# An antibody Fv against UPF0102 protein R1W00_11060

The target was UPF0102 protein R1W00_11060 from Rhodobacterales.

Target sequence: MKSRGQHAHYGGLAAEDIVARDYAARGYEVLEHRWRGQGGEIDLIVQNAETVAFVEVKRSKSFARAATHLSPAQTRRLFAAASEYVGRLPTGQLTPMRFDVALVDQAGQIQIIENALGT

Starting Fv, numbered sequentially along each chain: VH: QVQLVQSGAEVKKPGSSVKVSCKASGYNFTSRLMNWVRQAPGQGLEYLGIINPKSGITNYNEKFKGRVTITADKSTSTAYMELSSLRSEDTAVYYCAREGSTAIAKYDGIDVWGQGTMVTVSS VL: DVVMTQSPLSLPVTLGQPASISCRSSQSLRFNDGNTLLYWFQQRPGQSPRRLIYQVSNRASGVPDRFSGSGSGTDFTLKISRVEAEDVGVYYCMQQIQVLPTFGQGTKLEIK

Co-folded model of the target and the binder:
């Protein structure tokens, strides 16, 4: 399918695809790419034995600037979408979850900030 | 290696409260849900409630809503269950019990139980 | 709430003979991903419960292979192929299709 236009490509891959490959190499199972709920969109959903991780993928010319900020509106949207997603699971809102930010630079290098949004 | 160690037996009077502790070790305390279950003498298992120790979100059996409070202290890896307005029928062994993997498609269920805490409510 | 009904509630068995415990749920335990969220626990006299079987038929670590689980939908069975003295105790089924699980009444297994 065609790109959504809000994602850069690295050798024919969207930033989310590069990040998904990195999580898979770390032993995570990729559950969803660009999952869209009524409350918002989640760039990547992955899991391991301990948690479901909801990942916001951000592009930046350097990791310093992007690593410092996710706006309150972006955070609320991500939490609302994650809440909708887990509401379909047997454990619902009790489901162990984590919110990560994955930073991607122009060269396609990745820095993952686990639990970047706390709680 | 994984252990849940509960506080010691308690004797309580009707109308008072009890708080049972459950110290977890051998795993990441905040990565697994914690259940509380009780068993009156000679009776079956009765579910009280569950907590996510990371978020503090709880769900309680409706039978015990208003009397049961479940909490977790991340810094000591300890879960707590408090039951108030005790009655003689609350005499039971109280267990904490860890949820196994909650990874999608695994759903291991309760996998590790504490040793139990006897709570006796008598006049 | 999902009601879990076990039968029999008391099960005297001759040592070395098979035993079978039935568990019926008031609604399907099949989750929307195809998994069936039915569990079995054993409680020996004076001990805490321990997990025997998860998701209908998977034996927990350390559980002897004489224990097996089967069933689907609303009807489930725990079998012990050859009862041993250490199998005395109470057996519970449990559902986890809902956020709060519920237990069956228990089946007390005794050697006769």
């Amino acid at each position: 399918m065609k790109s959504r236009g809000q994602h850069a490509h690295y050798g024919g891959l969207a930033a989310e695809d590069i990040v998904a490959r990195d999580y898979a190499a770390r032993g995570y199972e990729v559950l969803e790419h660009r999952w869209r709920g009524q409350g918002g969109e989640i760039d990547l959903i992955v899991q391991n034995a301990e948690t479901v991780a909801f990942v916001e993928v951000k592009r930046s010319k350097s990791f310093a600037r992007a690593a410092t900020h996710l706006s309150p509106a972006q955070t609320r949207r991500l939490f609302a979408a994650a809440s909708e997603y887990v509401g379909r699971l047997p454990t619902g809102q009790l489901t162990p979850m984590r919110f990560d930010v994955a930073l991607v630079d122009q060269a396609g290098q990745i820095q993952i900030i686990e639990n970047a949004l706390g709680t | 290696q994984v252990q849940l160690v509960q506080s010691g037996a308690e004797v309580k009077k009707p109308g008072s409260s009890v708080k049972v502790s459950c110290k977890a070790s051998g795993y990441n305390f905040t990565s697994r849900l914690m259940n509380w279950v009780r068993q009156a003498p000679g009776q079956g298992l009765e579910y009280l409630g569950i907590i996510n120790p990371k978020s503090g979100i709880t769900n309680y059996n409706e039978k015990f809503k208003g009397r049961v409070t479940i909490t977790a202290d991340k810094s000591t890896s300890t879960a707590y269950m408090e039951l108030s307005s005790l009655r003689s029928e609350d005499t039971a062994v109280y267990y904490c019990a860890r949820e196994g993997s909650t990874a999608i498609a695994k759903y291991d269920g309760i996998d590790v139980w504490g040793q139990g805490t006897m709570v006796t409510v008598s006049s | 709430d999902v009601v879990m009904t076990q039968s029999p509630l008391s099960l005297p068995v001759t040592l070395g003979q098979p035993a079978s415990i039935s568990c019926r749920s008031s609604q399907s335990l099949r989750f929307n991903d195809g998994n069936t969220l039915l569990y079995w626990f054993q409680q020996r006299p004076g001990q805490s419960p321990r997990r025997l079987i998860y998701q209908v038929s998977n034996r927990a670590s350390g559980v002897p292979d004489r224990f097996s689980g089967s069933g689907s939908g609303t009807d489930f069975t725990l079998k012990i192929s050859r009862v041993e003295a250490e199998d005395v105790g109470v057996y519970y089924c449990m559902q986890q299709i809902q956020v709060l699980p519920t237990f069956g009444q228990g089946t007390k297994l005794e050697i006769k």

Every structure and outcome here was predicted, with no binding measurements involved.

## The heavy CDR3 tip and heavy CDR2

The first candidate was heavy Thr102Ile + Ala105His. Thr102 had rested against target Thr91, while Ala105 had no lasting contact. It ranked better and became the parent sequence. Ile102 packed against target Glu50, Thr51 and Pro96, its backbone hydrogen-bonding to Gln47 and Ala49, and His105 hydrogen-bonded to target Glu29. Either the nonpolar packing or the new bonds may have outweighed the loss of heavy Ser101's bond to target Ala49.

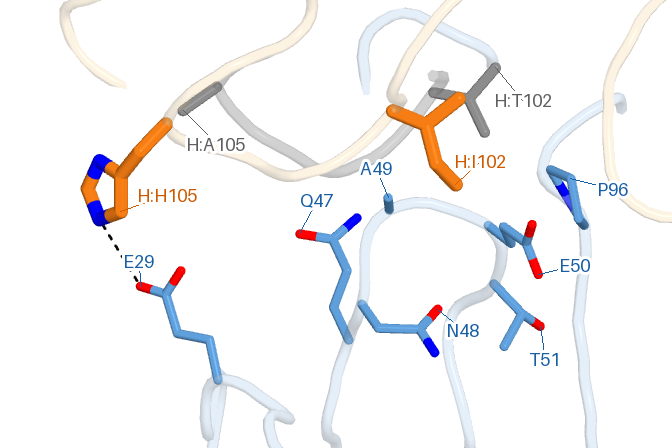
Heavy Thr102Ile + Ala105His near target Glu29, Gln47, Glu50 and Pro96, with old side chains gray, new ones orange and target residues blue. These views use one predicted model apiece and draw its polar contacts as dashes; only those that persist from model to model count as bonds in the text.

Next came heavy Lys54Arg + Ile57Thr + Glu99Gln. Lys54 had grazed target Met97, Asn115 and Thr119, Ile57 had touched target Leu94, and Glu99 had no steady partner. The set was expected to enhance affinity and was carried forward. Arg54 stayed peripheral, Thr57 still met Leu94 and Gln99 made no stable contact, leaving the gain unexplained.

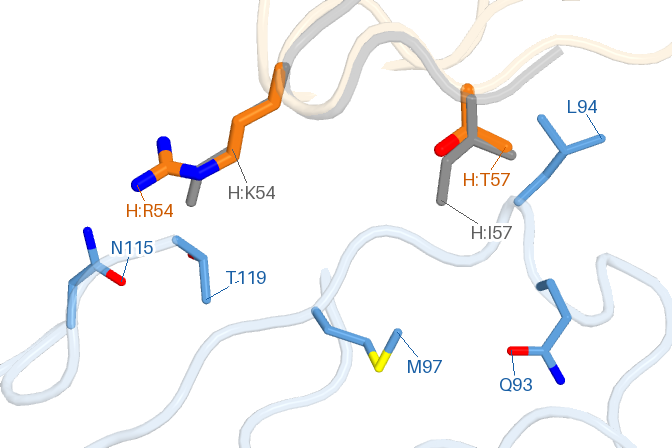
Heavy Lys54Arg + Ile57Thr near target Leu94, Met97, Asn115 and Thr119.

## Around target Gln47 to Glu50

In heavy Ile50Val + Ile104His + light Phe31Leu, all the outgoing residues were hydrophobic. Ile50 had contacted target Leu94, Ile104 target Leu31 and Gln47, and Phe31 target Arg88, Leu89 and Pro90. The result was a large predicted loss. Val50 retained Leu94 and His104 added target Glu29, but light Leu31 reached only Pro90, and heavy Arg32 lost its salt bridge to target Glu50. Reduced nonpolar coverage may have contributed.

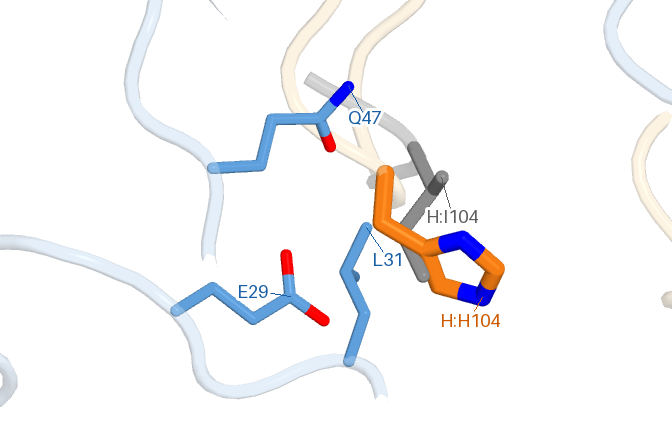
Heavy Ile104His beside target Glu29, Leu31 and Gln47.

Heavy Ser101Pro + Ile104Leu changed a serine lying against target Ala49 and the isoleucine on target Leu31. It ranked far worse. Both replacements kept those partners, but heavy Arg32 lost its salt bridge and heavy Ile102 its backbone bond to target Gln47. Proline's rigidity or leucine's different branching may have reshaped the loop.

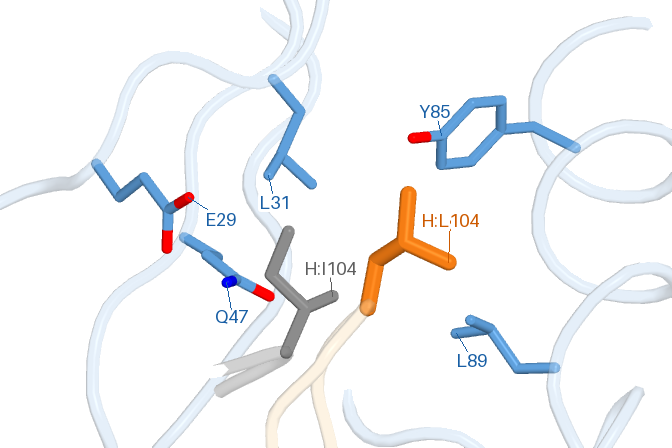
Heavy Ile104Leu among target Glu29, Leu31, Gln47, Tyr85 and Leu89.

Aromatic rings entered with heavy Leu33Tyr + Asn52Phe + Ala103Tyr. Leu33 had nestled against target Thr91, Leu94 and Pro96, Asn52 had hydrogen-bonded to the Leu94 backbone, and Ala103 had brushed target Gln47 to Ala49. Binding was predicted to diminish sharply. No reliable bound arrangement emerged, so crowding and the removal of asparagine's bonding amide were only possible causes.

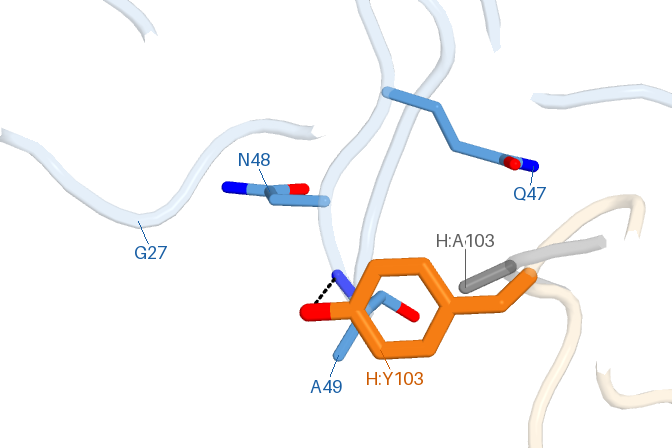
Heavy Ala103Tyr with target Gln47, Asn48 and Ala49.

Heavy Ser101His altered only the serine against target Ala49. It ranked worse than the parent sequence. Histidine still met Ala49, but heavy Arg32 stopped packing against target Glu50. Since the proline candidate also disturbed that pair, a small residue at 101 may best accommodate its neighbors.

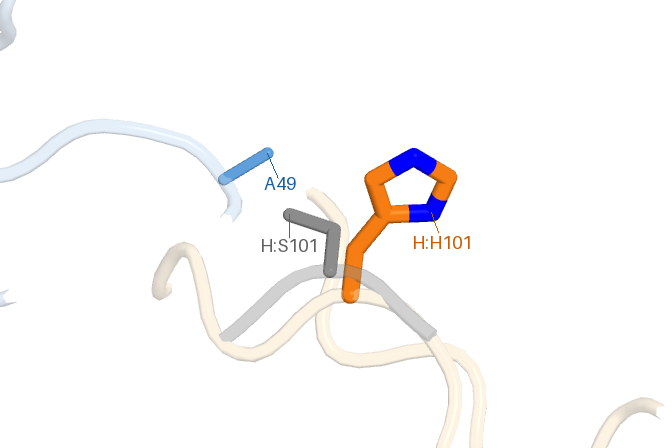
Heavy Ser101His beside target Ala49.

## Light CDR1 and the heavy-chain loops

Heavy Arg32Asn + light Phe31Met replaced the arginine paired with target Glu50 and the ring lying across target Arg88 to Pro90. This was expected to reduce affinity greatly. Asn32 made no steady contact, Met31 touched only Pro90, and heavy Ile102 lost its backbone bond to target Ala49. A short, neutral amide cannot form a salt bridge, and methionine, like leucine earlier, lacks a broad flat face; either could have mattered.

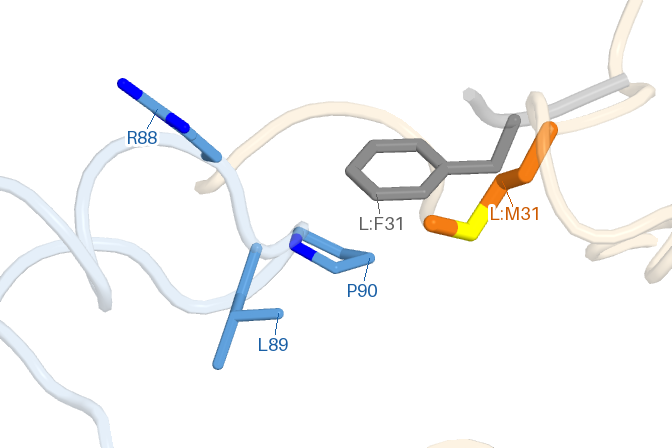
Light Phe31Met against target Arg88, Leu89 and Pro90.

Light Gly34Asp changed a glycine with no stable target contact. It was predicted to boost binding and joined the parent sequence. Asp34 found no partner either, but heavy Ala103 now packed against target Gln47 and heavy Ile104 against target Pro90. The benefit was probably indirect, perhaps through restricting a flexible loop.

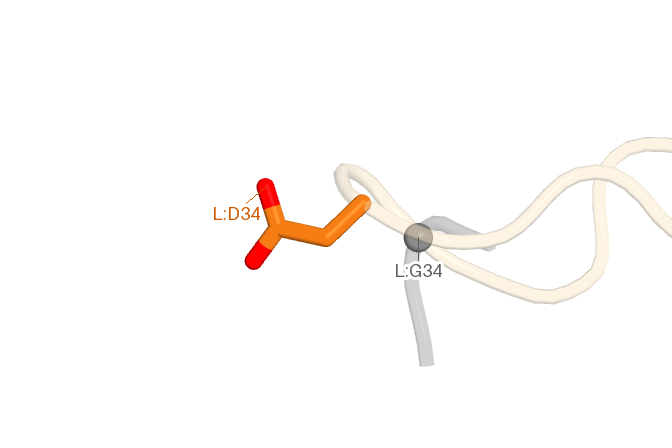
Light Gly34Asp, with the old binder laid onto the new pose and no target residue near enough to draw.

The single swap heavy Ile104Gly removed the side chain touching target Pro90, at a position whose backbone bonded to target Gln47. A large predicted loss followed. That bond survived, but heavy His105 lost its bond to target Glu29, and packing by heavy Ala103 and light Val99 was reduced. Isoleucine seemed to brace the loop as well as cover the target.

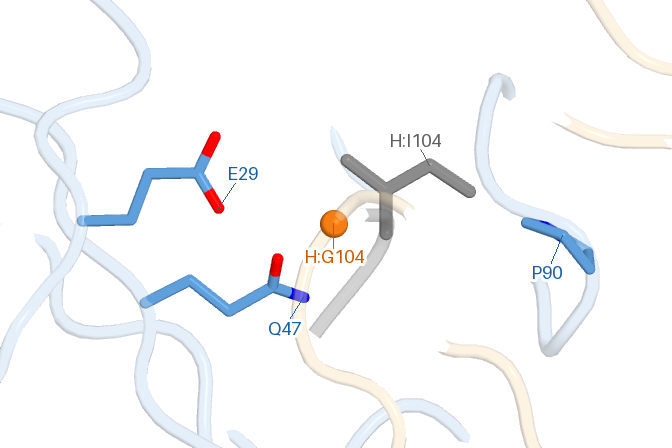
Heavy Ile104Gly near target Glu29, Gln47 and Pro90.

## Around target Pro90 to Pro96

Heavy Leu33Tyr + Ile50Val + light Leu37Ile revisited the target loop, where Leu33 had met Thr91, Leu94 and Pro96, Ile50 had met Leu94, and Leu37 had met Pro90. The candidate ranked far worse. Tyr33 gained a hydrogen bond to the target Leu94 backbone, but the Fv shifted and heavy Asn52 lost its own. Val50 only grazed Leu94, and Ile37 left Pro90. The new bond apparently could not compensate for a poorer fit.

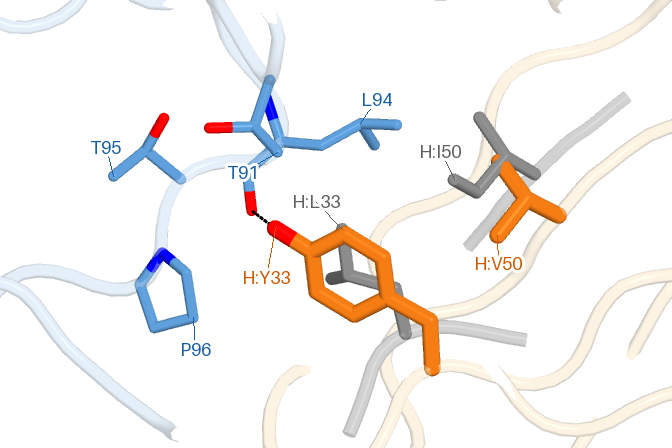
Heavy Leu33Tyr + Ile50Val around target Thr91, Leu94, Thr95 and Pro96.

In heavy Arg54Thr + Tyr107Trp, the arginine had lacked a steady partner and the tyrosine had lain on target Pro90 and Thr91. The pair was expected to reduce affinity. Thr54 remained unengaged and Trp107 kept tyrosine's partners, but heavy Ala103 and Ile104 lost their packing on target Gln47 and Pro90. The larger ring may have nudged them aside.

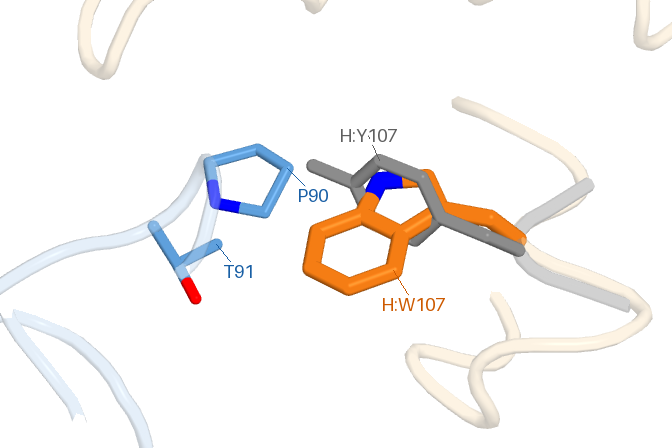
Heavy Tyr107Trp over target Pro90 and Thr91.

Another candidate combined heavy Gly56Asp + Ile104Gly + light Leu37Phe. Gly56 had no lasting contact, whereas Ile104 and Leu37 had both touched target Pro90. Predicted binding diminished steeply, and the Fv could not be placed with confidence. Ile104Gly, already costly alone, may have been sufficient cause.

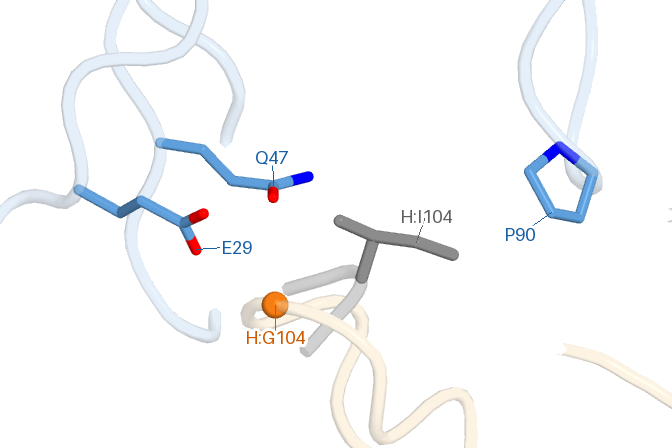
Heavy Ile104Gly with target Glu29, Gln47 and Pro90.

Heavy Arg32Phe + Asn52Asp changed the residues contacting target Glu50 and the target Leu94 backbone, respectively. It ranked far worse and gave no trustworthy complex to inspect. Possible reasons were chemical: phenylalanine removes a positive charge near a glutamate, and aspartate cannot donate a side-chain hydrogen bond as asparagine can.

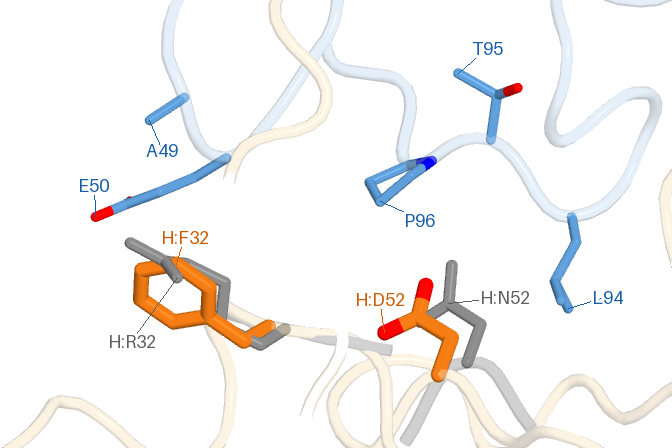
Heavy Arg32Phe + Asn52Asp near target Ala49, Glu50, Leu94 and Pro96.

Heavy Gly100Ser + Ile104Val + light Val99Glu involved both CDR3 loops. Gly100 had skimmed target Ala49, Ile104 had engaged target Gln47 and Pro90, and Val99 had touched target Thr91 and Leu94. The predicted loss was large. Light Glu99 gained hydrogen bonds to the target backbone at Pro90 and Gln93, but Ser100 had no steady contact, Val104 hardly reached Gln47, and heavy Ile102 and Ala103 lost their hold on it. Loosening heavy CDR3 probably outweighed the additions.

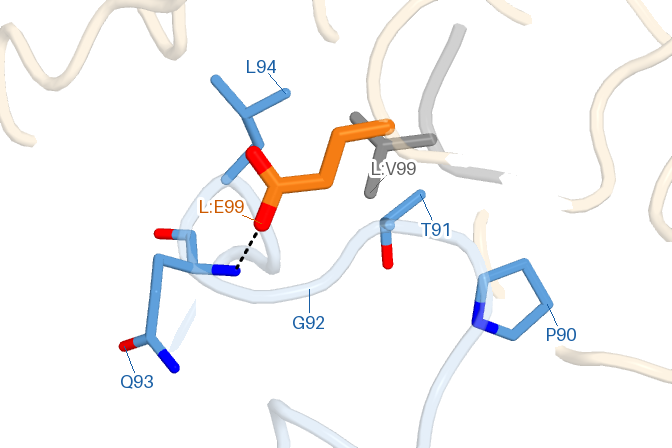
Light Val99Glu along target Pro90 to Leu94.

## Heavy CDR1 and CDR2

Heavy Ser31Tyr + Thr58Phe replaced a serine hydrogen-bonded to target Glu50 and a threonine just brushing target Leu94. It ranked about level with the parent sequence, which was retained. Tyr31 packed against Glu50 without the bond, and Phe58 stayed marginal, suggesting that these positions tolerated bulk without profiting from it.

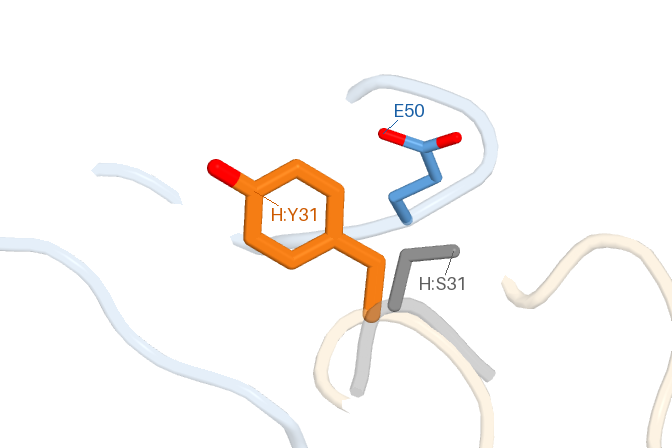
Heavy Ser31Tyr beside target Glu50.

## The whole interface

The best design carried heavy Lys54Arg + Ile57Thr + Glu99Gln + Thr102Ile + Ala105His + light Gly34Asp. It ranked far better than the start, with a confidently predicted interface.

Final sequence: VH: QVQLVQSGAEVKKPGSSVKVSCKASGYNFTSRLMNWVRQAPGQGLEYLGIINPRSGTTNYNEKFKGRVTITADKSTSTAYMELSSLRSEDTAVYYCARQGSIAIHKYDGIDVWGQGTMVTVSS VL: DVVMTQSPLSLPVTLGQPASISCRSSQSLRFNDDNTLLYWFQQRPGQSPRRLIYQVSNRASGVPDRFSGSGSGTDFTLKISRVEAEDVGVYYCMQQIQVLPTFGQGTKLEIK

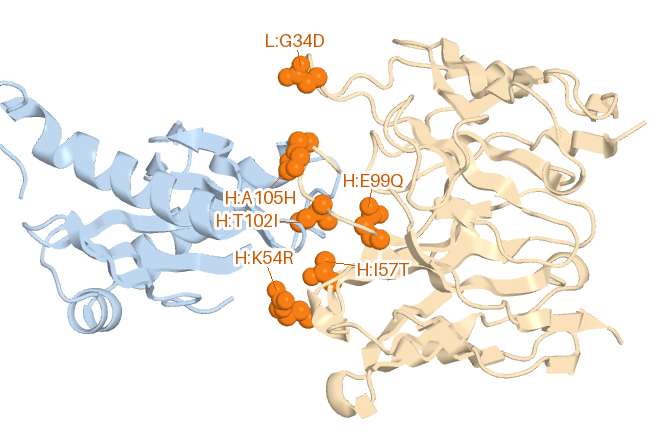
The final complex, with the target pale blue, the binder pale orange and side chains differing from the start as orange spheres.

The predictions favored a binder that held two neighboring stretches of the target. Along target Gln47 to Thr51, they favored heavy CDR3 backbone bonds, a small Ser101, a branched hydrophobic Ile104, and Ile102 together with a His105 able to bond to target Glu29. Positively charged heavy Arg32 appeared to suit target Glu50.

Along target Pro90 to Pro96, the favored surface was largely nonpolar: aliphatic heavy Leu33 and Ile50 and light Leu37 and Val99, with aromatic heavy Tyr107 and light Phe31. Heavy Asn52 supplied an amide for the target backbone. Away from direct contact, aspartate was preferred to glycine at light 34.

The clearest things to avoid were glycine at heavy 104 and histidine at heavy 101. Combined swaps also argued, less directly, against other replacements of heavy Ile104, rings at heavy 33 or 52, and losing heavy Arg32 or light Phe31. New hydrogen bonds brought no predicted gain when the surrounding fit came loose.